The target is a response regulator from Aliarcobacter, possibly a single domain of it.

Target sequence, whose residues carry no prefix: MHFSKQNVLIVEDDIETLEIMTEVFEPIFFKVYQAKDGYEAIENFQKNKIDVILCDINIPKLNGLDVVNNIRKANNDVVIIMVSAYSDSETLLKALNSVIQGYIVKPITSNKVKNILEKIDYHQNKDHPNQKIKLNDFITLDLLNSSS

Starting antibody Fv, with heavy (H:) and light (L:) chains each numbered sequentially: VH: QVQLQQSDAELVKPGASVKISCKASGYTFTYFGMHWAKQKPEQGLEWIGYISMFFDITKYNEKFKGKATLTADKSSSTAYMQLNSLTSEDSAVYFCKRSRYAHWGQGTTLTVSS VL: DIQMTQSPASLSVSVGETVTITCRASENIYNDVAWYQQKQGKSPQLLVYAASNLGDGVPSRFSGSGSGTQYSLKINSLQSEDFGSYYCQHDLGPSYTFGGGTRLEIK

Co-folded model of the target and the binder:
Amino acid sequence: MHFSKQNVLIVEDDIETLEIMTEVFEPIFFKVYQAKDGYEAIENFQKNKIDVILCDINIPKLNGLDVVNNIRKANNDVVIIMVSAYSDSETLLKALNSVIQGYIVKPITSNKVKNILEKIDYHQNKDHPNQKIKLNDFITLDLLNSSS
Amino acid sequence: QVQLQQSDAELVKPGASVKISCKASGYTFTYFGMHWAKQKPEQGLEWIGYISMFFDITKYNEKFKGKATLTADKSSSTAYMQLNSLTSEDSAVYFCKRSRYAHWGQGTTLTVSS
Amino acid sequence: DIQMTQSPASLSVSVGETVTITCRASENIYNDVAWYQQKQGKSPQLLVYAASNLGDGVPSRFSGSGSGTQYSLKINSLQSEDFGSYYCQHDLGPSYTFGGGTRLEIK
Repeated sequence: MHFSKQNVLIVEDDIETLEIMTEVFEPIFFKVYQAKDGYEAIENFQKNKIDVILCDINIPKLNGLDVVNNIRKANNDVVIIMVSAYSDSETLLKALNSVIQGYIVKPITSNKVKNILEKIDYHQNKDHPNQKIKLNDFITLDLLNSSS
Repeated sequence: QVQLQQSDAELVKPGASVKISCKASGYTFTYFGMHWAKQKPEQGLEWIGYISMFFDITKYNEKFKGKATLTADKSSSTAYMQLNSLTSEDSAVYFCKRSRYAHWGQGTTLTVSS
Repeated sequence: DIQMTQSPASLSVSVGETVTITCRASENIYNDVAWYQQKQGKSPQLLVYAASNLGDGVPSRFSGSGSGTQYSLKINSLQSEDFGSYYCQHDLGPSYTFGGGTRLEIK
């Protein structure tokens, strides 16, 4: 499975963080969409084919939890990953377990990215474990060397 | 504020090699990749390649494979481009550029003269 | 590789006029296009990213638009400091080619 055929929506109100996440995920996915608030997130999701959402909890207008609830009313297939600034938000993130597929605690590192990609792949391919993507740093290197 | 400070102009003879530096400040160097571009006098921009410090990989325009080598020193926040086997066709201004929101270095003029 | 065809190659206009520069990609680039301004002897500077978003400190007389394979940079009410060269570049990897450039000159 190659993420290079999938689109990701990144929802983050902090411009610097949004650009860091975009830079990190751009070489992995086919297209990175950006949203700076909850209304932009819903608009982008409705207008584009989005396979994965990386959504910060604290965003203006419509917070990240409200974005998740809105999307899940009509779509149970999109993979939703929450982005948290604090590890002690872990209790809240565990409570969301039924509606999200994982979370990243900031700061973003290459190991955290590899781990979350593995979780996304697992969810998308539950009946086909042991994909190449899960074996090592494969997803990162293979994506950048094999994208066409 | 993001700044990319490139090394000084170089005057070199054909056949030599040169290493141009690009020192970054004002952002977390390892998150953003670095692009390099070539511009001959009165001509347009040509993309040379890209280095990702986050993933430790490089990509090159096919035209520059073997000519250019991209490296970086994470501890000094400095990207490098080495140009080998120089000819007069390599005389140009070379720019480094951050991969997102495109902050540019000031340019490094390379003159290859016989 | 995705090729970027930029037009016109040059344009002679007066202060106060409205200018449109276009870029056509050889295939869909999904709004992954940036526009740069380069004044003579200087490095390029970002004007527009992701097709339509203005860079920091860029005057509102600049705007970007487009989708699919066709993209445009528009300069409303041209100012004297706007003369120079303009370039598009696609950001959809694995190549990152530039358009051929547009020289904007005083009429």

All structures and binding effects described here are computed, not measured.

What happens with the replacement H:R100Y in CDR-H3?

Predicted binding is far weaker than for the parent sequence, here the starting design. The arginine forms a salt bridge with target E26, which a neutral tyrosine cannot do. The variant has no reliably modelled pose, so that explanation remains an inference.

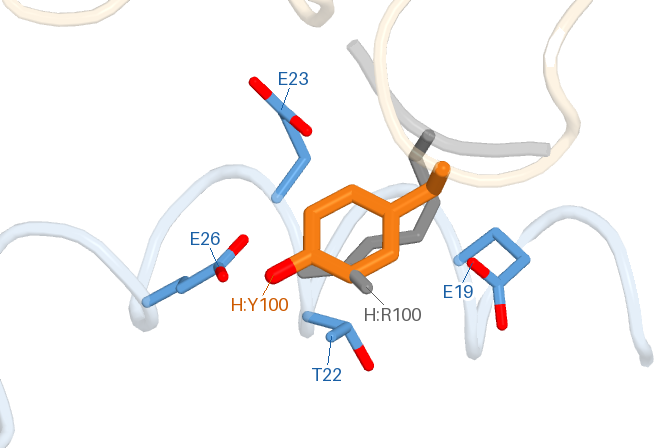
H:R100Y laid onto the parent's pose near target E19, T22, E23 and E26, with the old side chain gray, the new one orange and target residues blue. Each close-up shows one of several predicted models, with close polar atoms joined by dashes; the text follows the consensus of the predictions, so the two can differ.

How does H:F32L in CDR-H1 fare?

It is predicted to bind much more weakly. The phenylalanine lies against target E19, I20 and E23, and leucine may be too small to cover that stretch of helix. The model cannot place this variant with confidence.

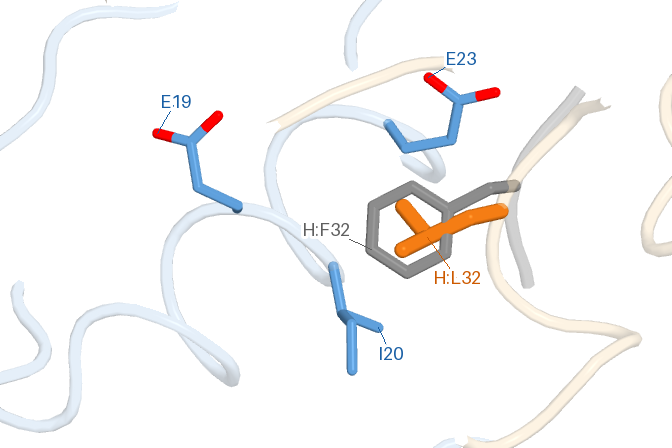
H:F32L beside target E19, I20 and E23.

What does H:F54Y do in CDR-H2?

Predicted binding is about the same. Phenylalanine contacts target V24, I108, T109, S110 and V113, while tyrosine keeps V24 and S110 and hydrogen-bonds to the S110 backbone. The pose shifts, bringing H:Y50, H:S52 and H:I57 against P27 but costing H:Y31 its hold on I20 and the I108 backbone. The gains and losses appear to cancel.

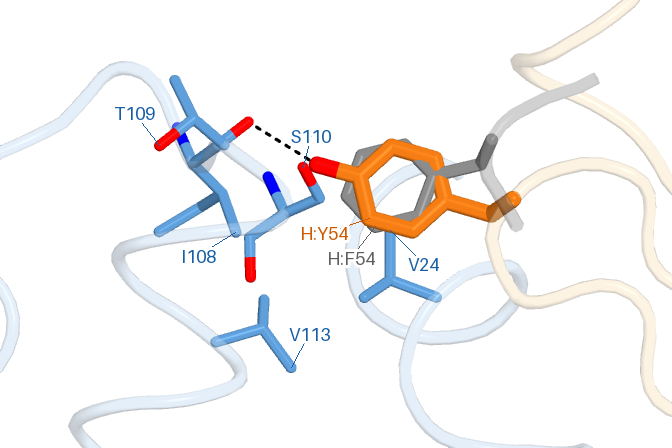
H:F54Y with target V24, I108, T109, S110 and V113.

What is the effect of L:L92F in CDR-L3?

The variant has weaker predicted binding. Leucine only grazes target F30, whereas phenylalanine rests against it. Pairing two aromatic rings is often favorable, so the contacts do not explain the decline.

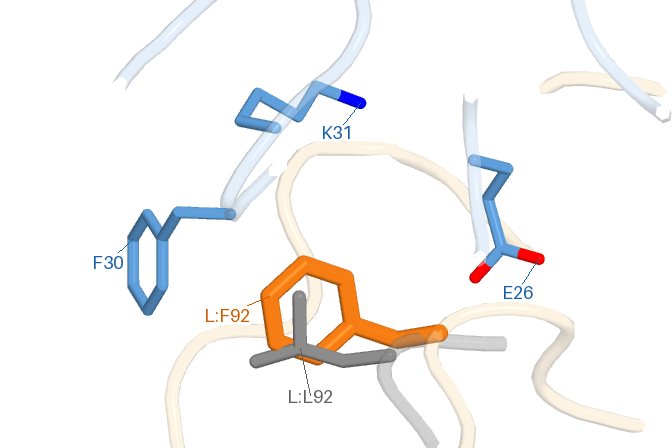
L:L92F near target E26, F30 and K31.

How does the interface respond to H:Y31V in CDR-H1?

Predicted binding falls sharply. Tyrosine lies against target I20 and I108 and hydrogen-bonds to the I108 backbone. Valine has neither its reach nor its hydroxyl, which may be why no dependable pose emerges.

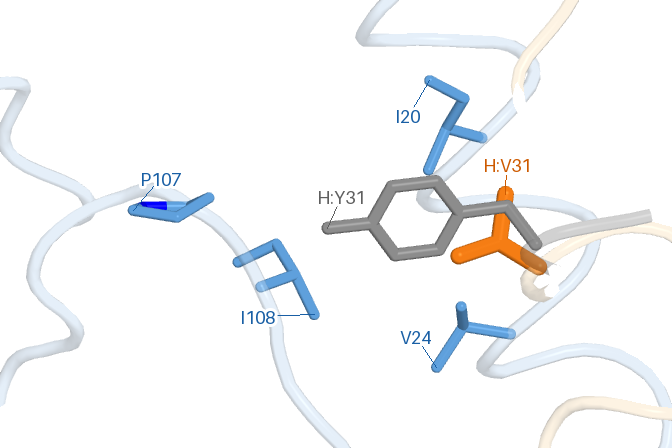
H:Y31V near target I20, V24, P107 and I108.

What comes of H:F55W in CDR-H2?

Predicted binding is stronger, and this variant becomes the parent sequence. Phenylalanine contacts only target I28. Tryptophan adds V113, taking that contact over from H:F54, reaches I139 and hydrogen-bonds to the V24 backbone. Its larger ring seems to fill this hydrophobic patch better while supplying an NH donor that phenylalanine lacks.

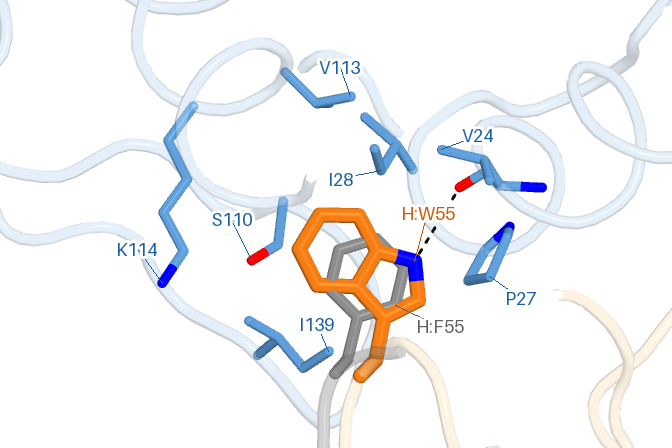
H:F55W among target V24, P27, I28, S110, V113, K114 and I139.

What about H:S99G in CDR-H3?

This variant is predicted to bind more strongly, and the parent sequence takes on the glycine. The serine's hydrogen bond to target E23 disappears, as does one from H:Y50, and glycine hardly meets E23. However, the H:R100 backbone now bonds to E23, H:W55 gains P27 and K114, and L:D32 no longer sits close to the like charge of E26. Removing the side chain may let the neighboring residues settle more favorably.

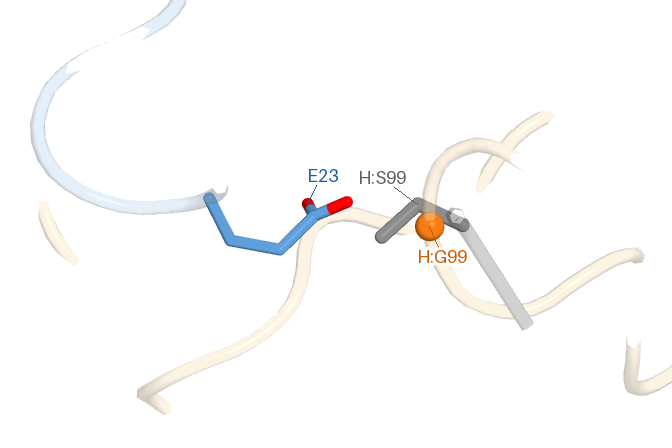
H:S99G beside target E23.

Does H:I57L in CDR-H2 make a difference?

Predicted binding is essentially unchanged, and isoleucine stays. It touches target I139, whereas leucine finds no lasting contact, and H:W55 loses I139 too. That suggests I139 contributes little.

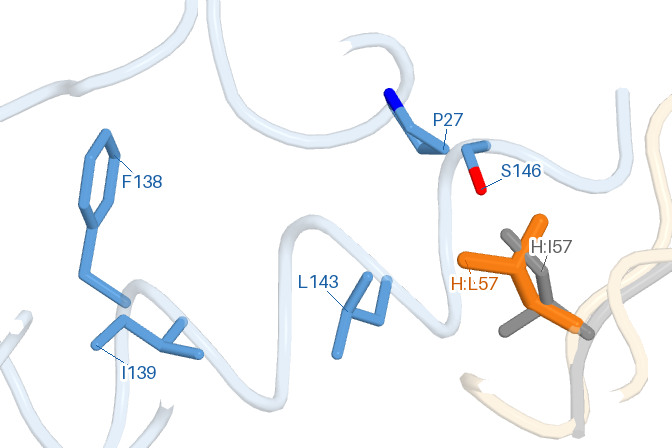
H:I57L near target P27, F138, I139, L143 and S146.

What does H:R100Y do now that glycine precedes it?

The result is far weaker predicted binding. In this parent sequence, arginine lies against target E26 and bonds to E23 through its backbone. Tyrosine keeps that bond and rests on T22 and E23 but leaves E26, while H:Y31 loses packing with I108 and H:W55 with P27. Both tyrosine variants suggest that this acidic surface favors a long, positive side chain.

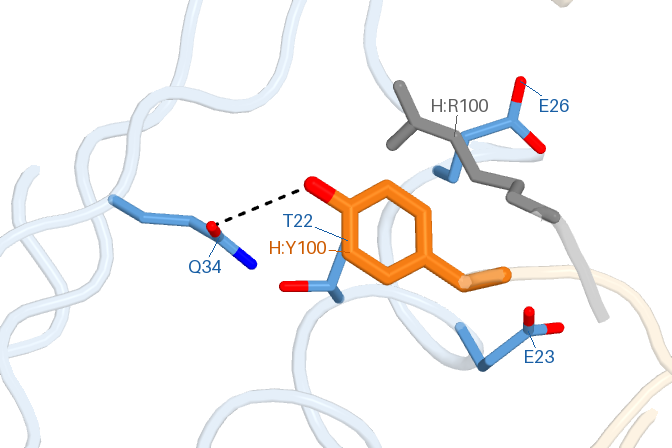
H:R100Y with target T22, E23, E26 and Q34.

How do H:F32Y in CDR-H1 and L:L92F in CDR-L3 fare together?

Predicted binding stays about level, and neither is carried forward. H:Y32 preserves the ring's contacts with target E19, I20 and E23 and adds a hydrogen bond to E19. L:F92 touches K31 as well as F30, and H:Y101 gains E19 and Q34. The extra contacts bring no net benefit, and the two replacements cannot be judged separately here.

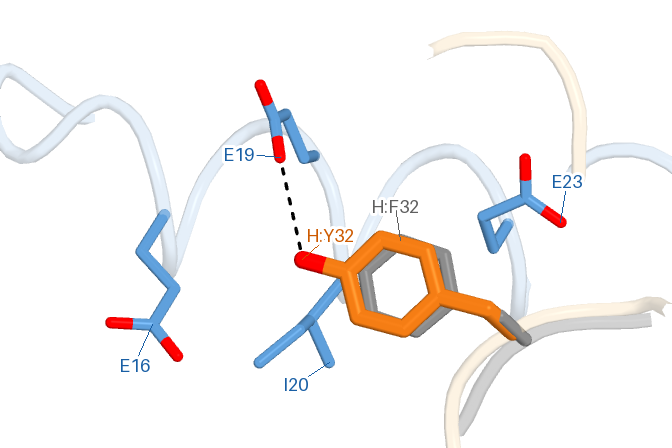
H:F32Y, one of the two replacements, with target E16, E19, I20 and E23.

What follows from H:F54L in CDR-H2?

Predicted binding is much weaker. Leucine keeps target V24 and S110 but gives up T109 and V113. H:Y31 also loses its packing and hydrogen bond with I108, and H:F32 loses E23. Hydrophobicity alone seems insufficient, perhaps because the flat ring helps seat the neighboring CDR-H1.

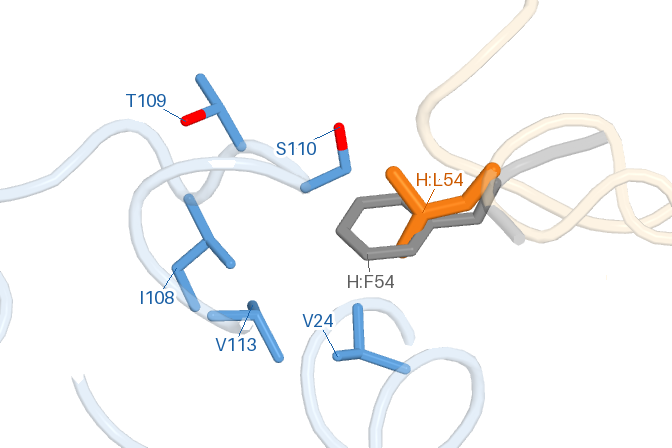
H:F54L with target V24, I108, T109, S110 and V113.

And H:F54H at the same position?

Here too, predicted binding drops steeply. Histidine touches target V24 and S110 and hydrogen-bonds to S110, but T109 and V113 are lost, along with the same CDR-H1 contacts to I108 and E23. A smaller, polar ring apparently cannot stand in for phenylalanine.

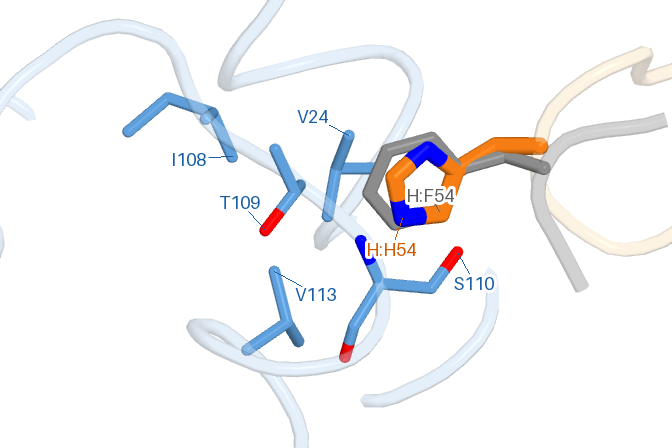
H:F54H with target V24, I108, T109, S110 and V113.

What happens when H:W55F in CDR-H2 is paired with L:Y30T in CDR-L1?

The pair makes predicted binding far weaker. H:F55 retains target I28 and V113 but loses P27, K114, I139 and the hydrogen bond to V24. L:T30 touches Y33, giving up the tyrosine's packing on F30 and K31 and a backbone hydrogen bond to K31. The earlier gain from tryptophan suggests its removal matters, but the threonine's share is unknown.

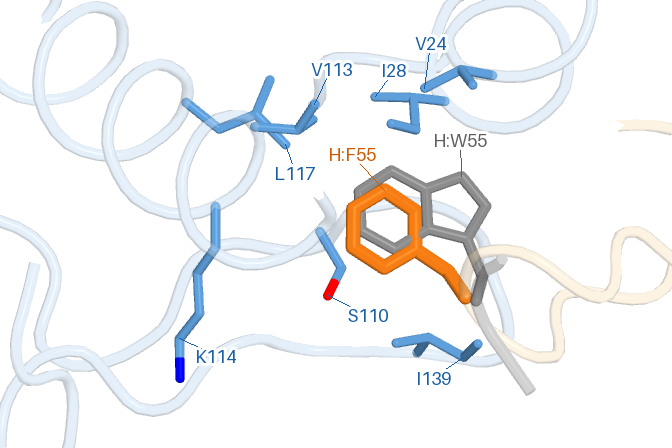
H:W55F, one of the two replacements, among target V24, I28, S110, V113, K114, L117 and I139.

What does H:F54Y do with H:W55 and H:G99 in place?

This time predicted binding is much weaker. Tyrosine hydrogen-bonds to the backbone of target I108, T109 and S110 but stops packing against T109 and V113. The pose shifts, separating H:Y31 from I108 and H:F32 from E23. Since this replacement is neutral in the starting design, its cost seems to depend on its neighbors, and the tryptophan may leave less room to adjust.

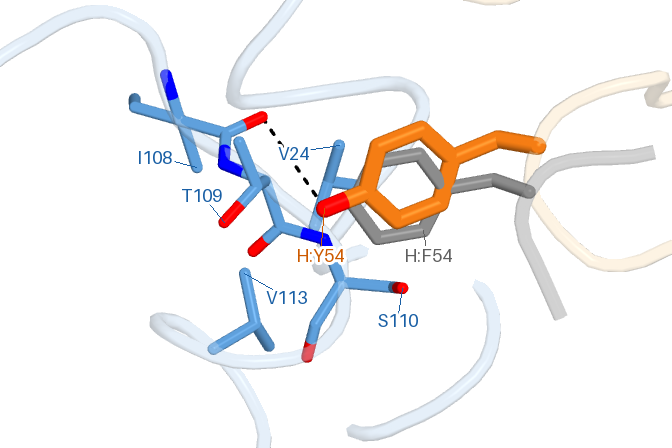
H:F54Y with target V24, I108, T109, S110 and V113.

How does H:Y31F in CDR-H1 compare with the parent sequence?

Its predicted binding is weaker. The ring still meets target I20, but the packing and hydrogen bond with I108 are gone. Only a hydroxyl is removed, so that group probably ties this residue to the target loop. The larger drop with valine suggests the ring matters as well.

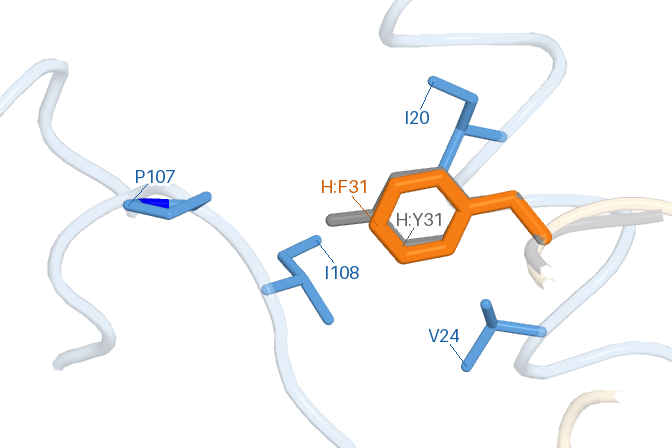
H:Y31F near target I20, V24, P107 and I108.

What do L:P94T and L:Y96R do together in CDR-L3?

Predicted binding comes out stronger, and both join the parent sequence. Proline has no persistent target contact, whereas threonine rests against E26 and P27. Arginine turns the tyrosine's hydrogen bond with E26 into a salt bridge, a plausible advantage beside an acidic helix. L:L92 gains K31, though some packing by H:Y31, H:R100 and L:D32 is lost. Neither replacement is tested alone, so the credit belongs to the pair.

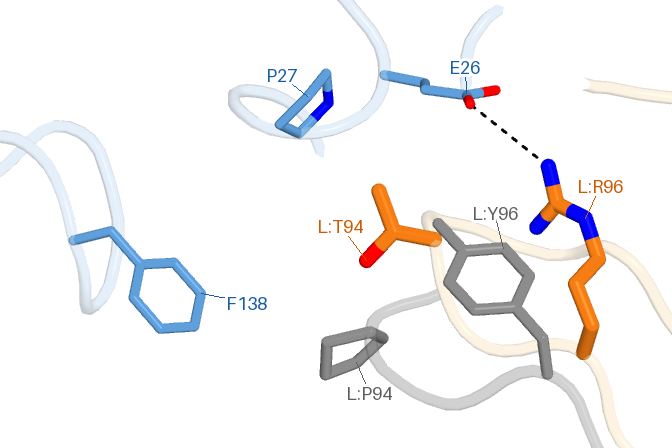
L:P94T and L:Y96R near target E26, P27 and F138.

What results from L:D32W in CDR-L1?

The variant is predicted to bind more weakly and is set aside. Aspartate forms a salt bridge with target K31, while tryptophan only brushes K31 and V32. L:Y30 loses its backbone hydrogen bond to K31, and L:L92 loses F30. The small acid seems to suit the lysine better than a bulky neutral ring does.

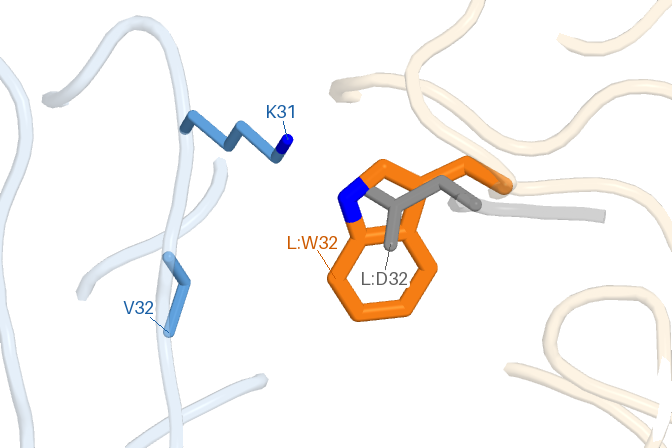
L:D32W beside target K31 and V32.

Which design is best overall?

It carries H:F55W, H:S99G, L:P94T and L:Y96R, with a confidently modelled interface and far stronger predicted binding than the starting design.

Final sequence: VH: QVQLQQSDAELVKPGASVKISCKASGYTFTYFGMHWAKQKPEQGLEWIGYISMFWDITKYNEKFKGKATLTADKSSSTAYMQLNSLTSEDSAVYFCKRGRYAHWGQGTTLTVSS VL: DIQMTQSPASLSVSVGETVTITCRASENIYNDVAWYQQKQGKSPQLLVYAASNLGDGVPSRFSGSGSGTQYSLKINSLQSEDFGSYYCQHDLGTSRTFGGGTRLEIK

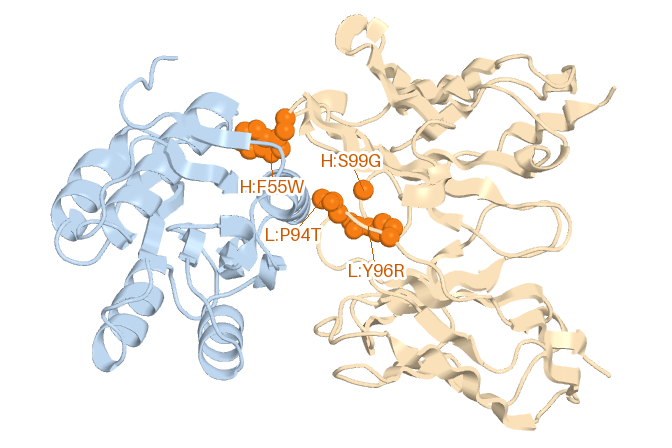
The final complex, with the target pale blue, the binder pale orange and side chains that differ from the start as orange spheres.

What does this target want from a binder?

The predictions favor a cluster of heavy-chain aromatics: H:Y31 on target I20 and bonded to the I108 backbone, H:F32 across E19, I20 and E23, H:F54 against V24, T109 and S110, and H:W55 spanning V24, P27, I28, V113 and K114. Glycine is preferred to serine at H:99.

They also favor matching charges around that cluster. In the final model, H:R100 and L:R96 pair with target E26, H:R98 with E19, and L:D32 with K31. L:T94 lies against E26 and P27, while L:Y30 and L:L92 cover F30 and K31.

The predictions argue against shrinking the heavy-chain aromatics, removing the H:Y31 hydroxyl, putting a polar ring at H:54 beside H:W55, and trading the charges at H:R100 or L:D32 for bulky rings. A new hydrogen bond or contact offers little predicted benefit when it displaces those already holding the interface together.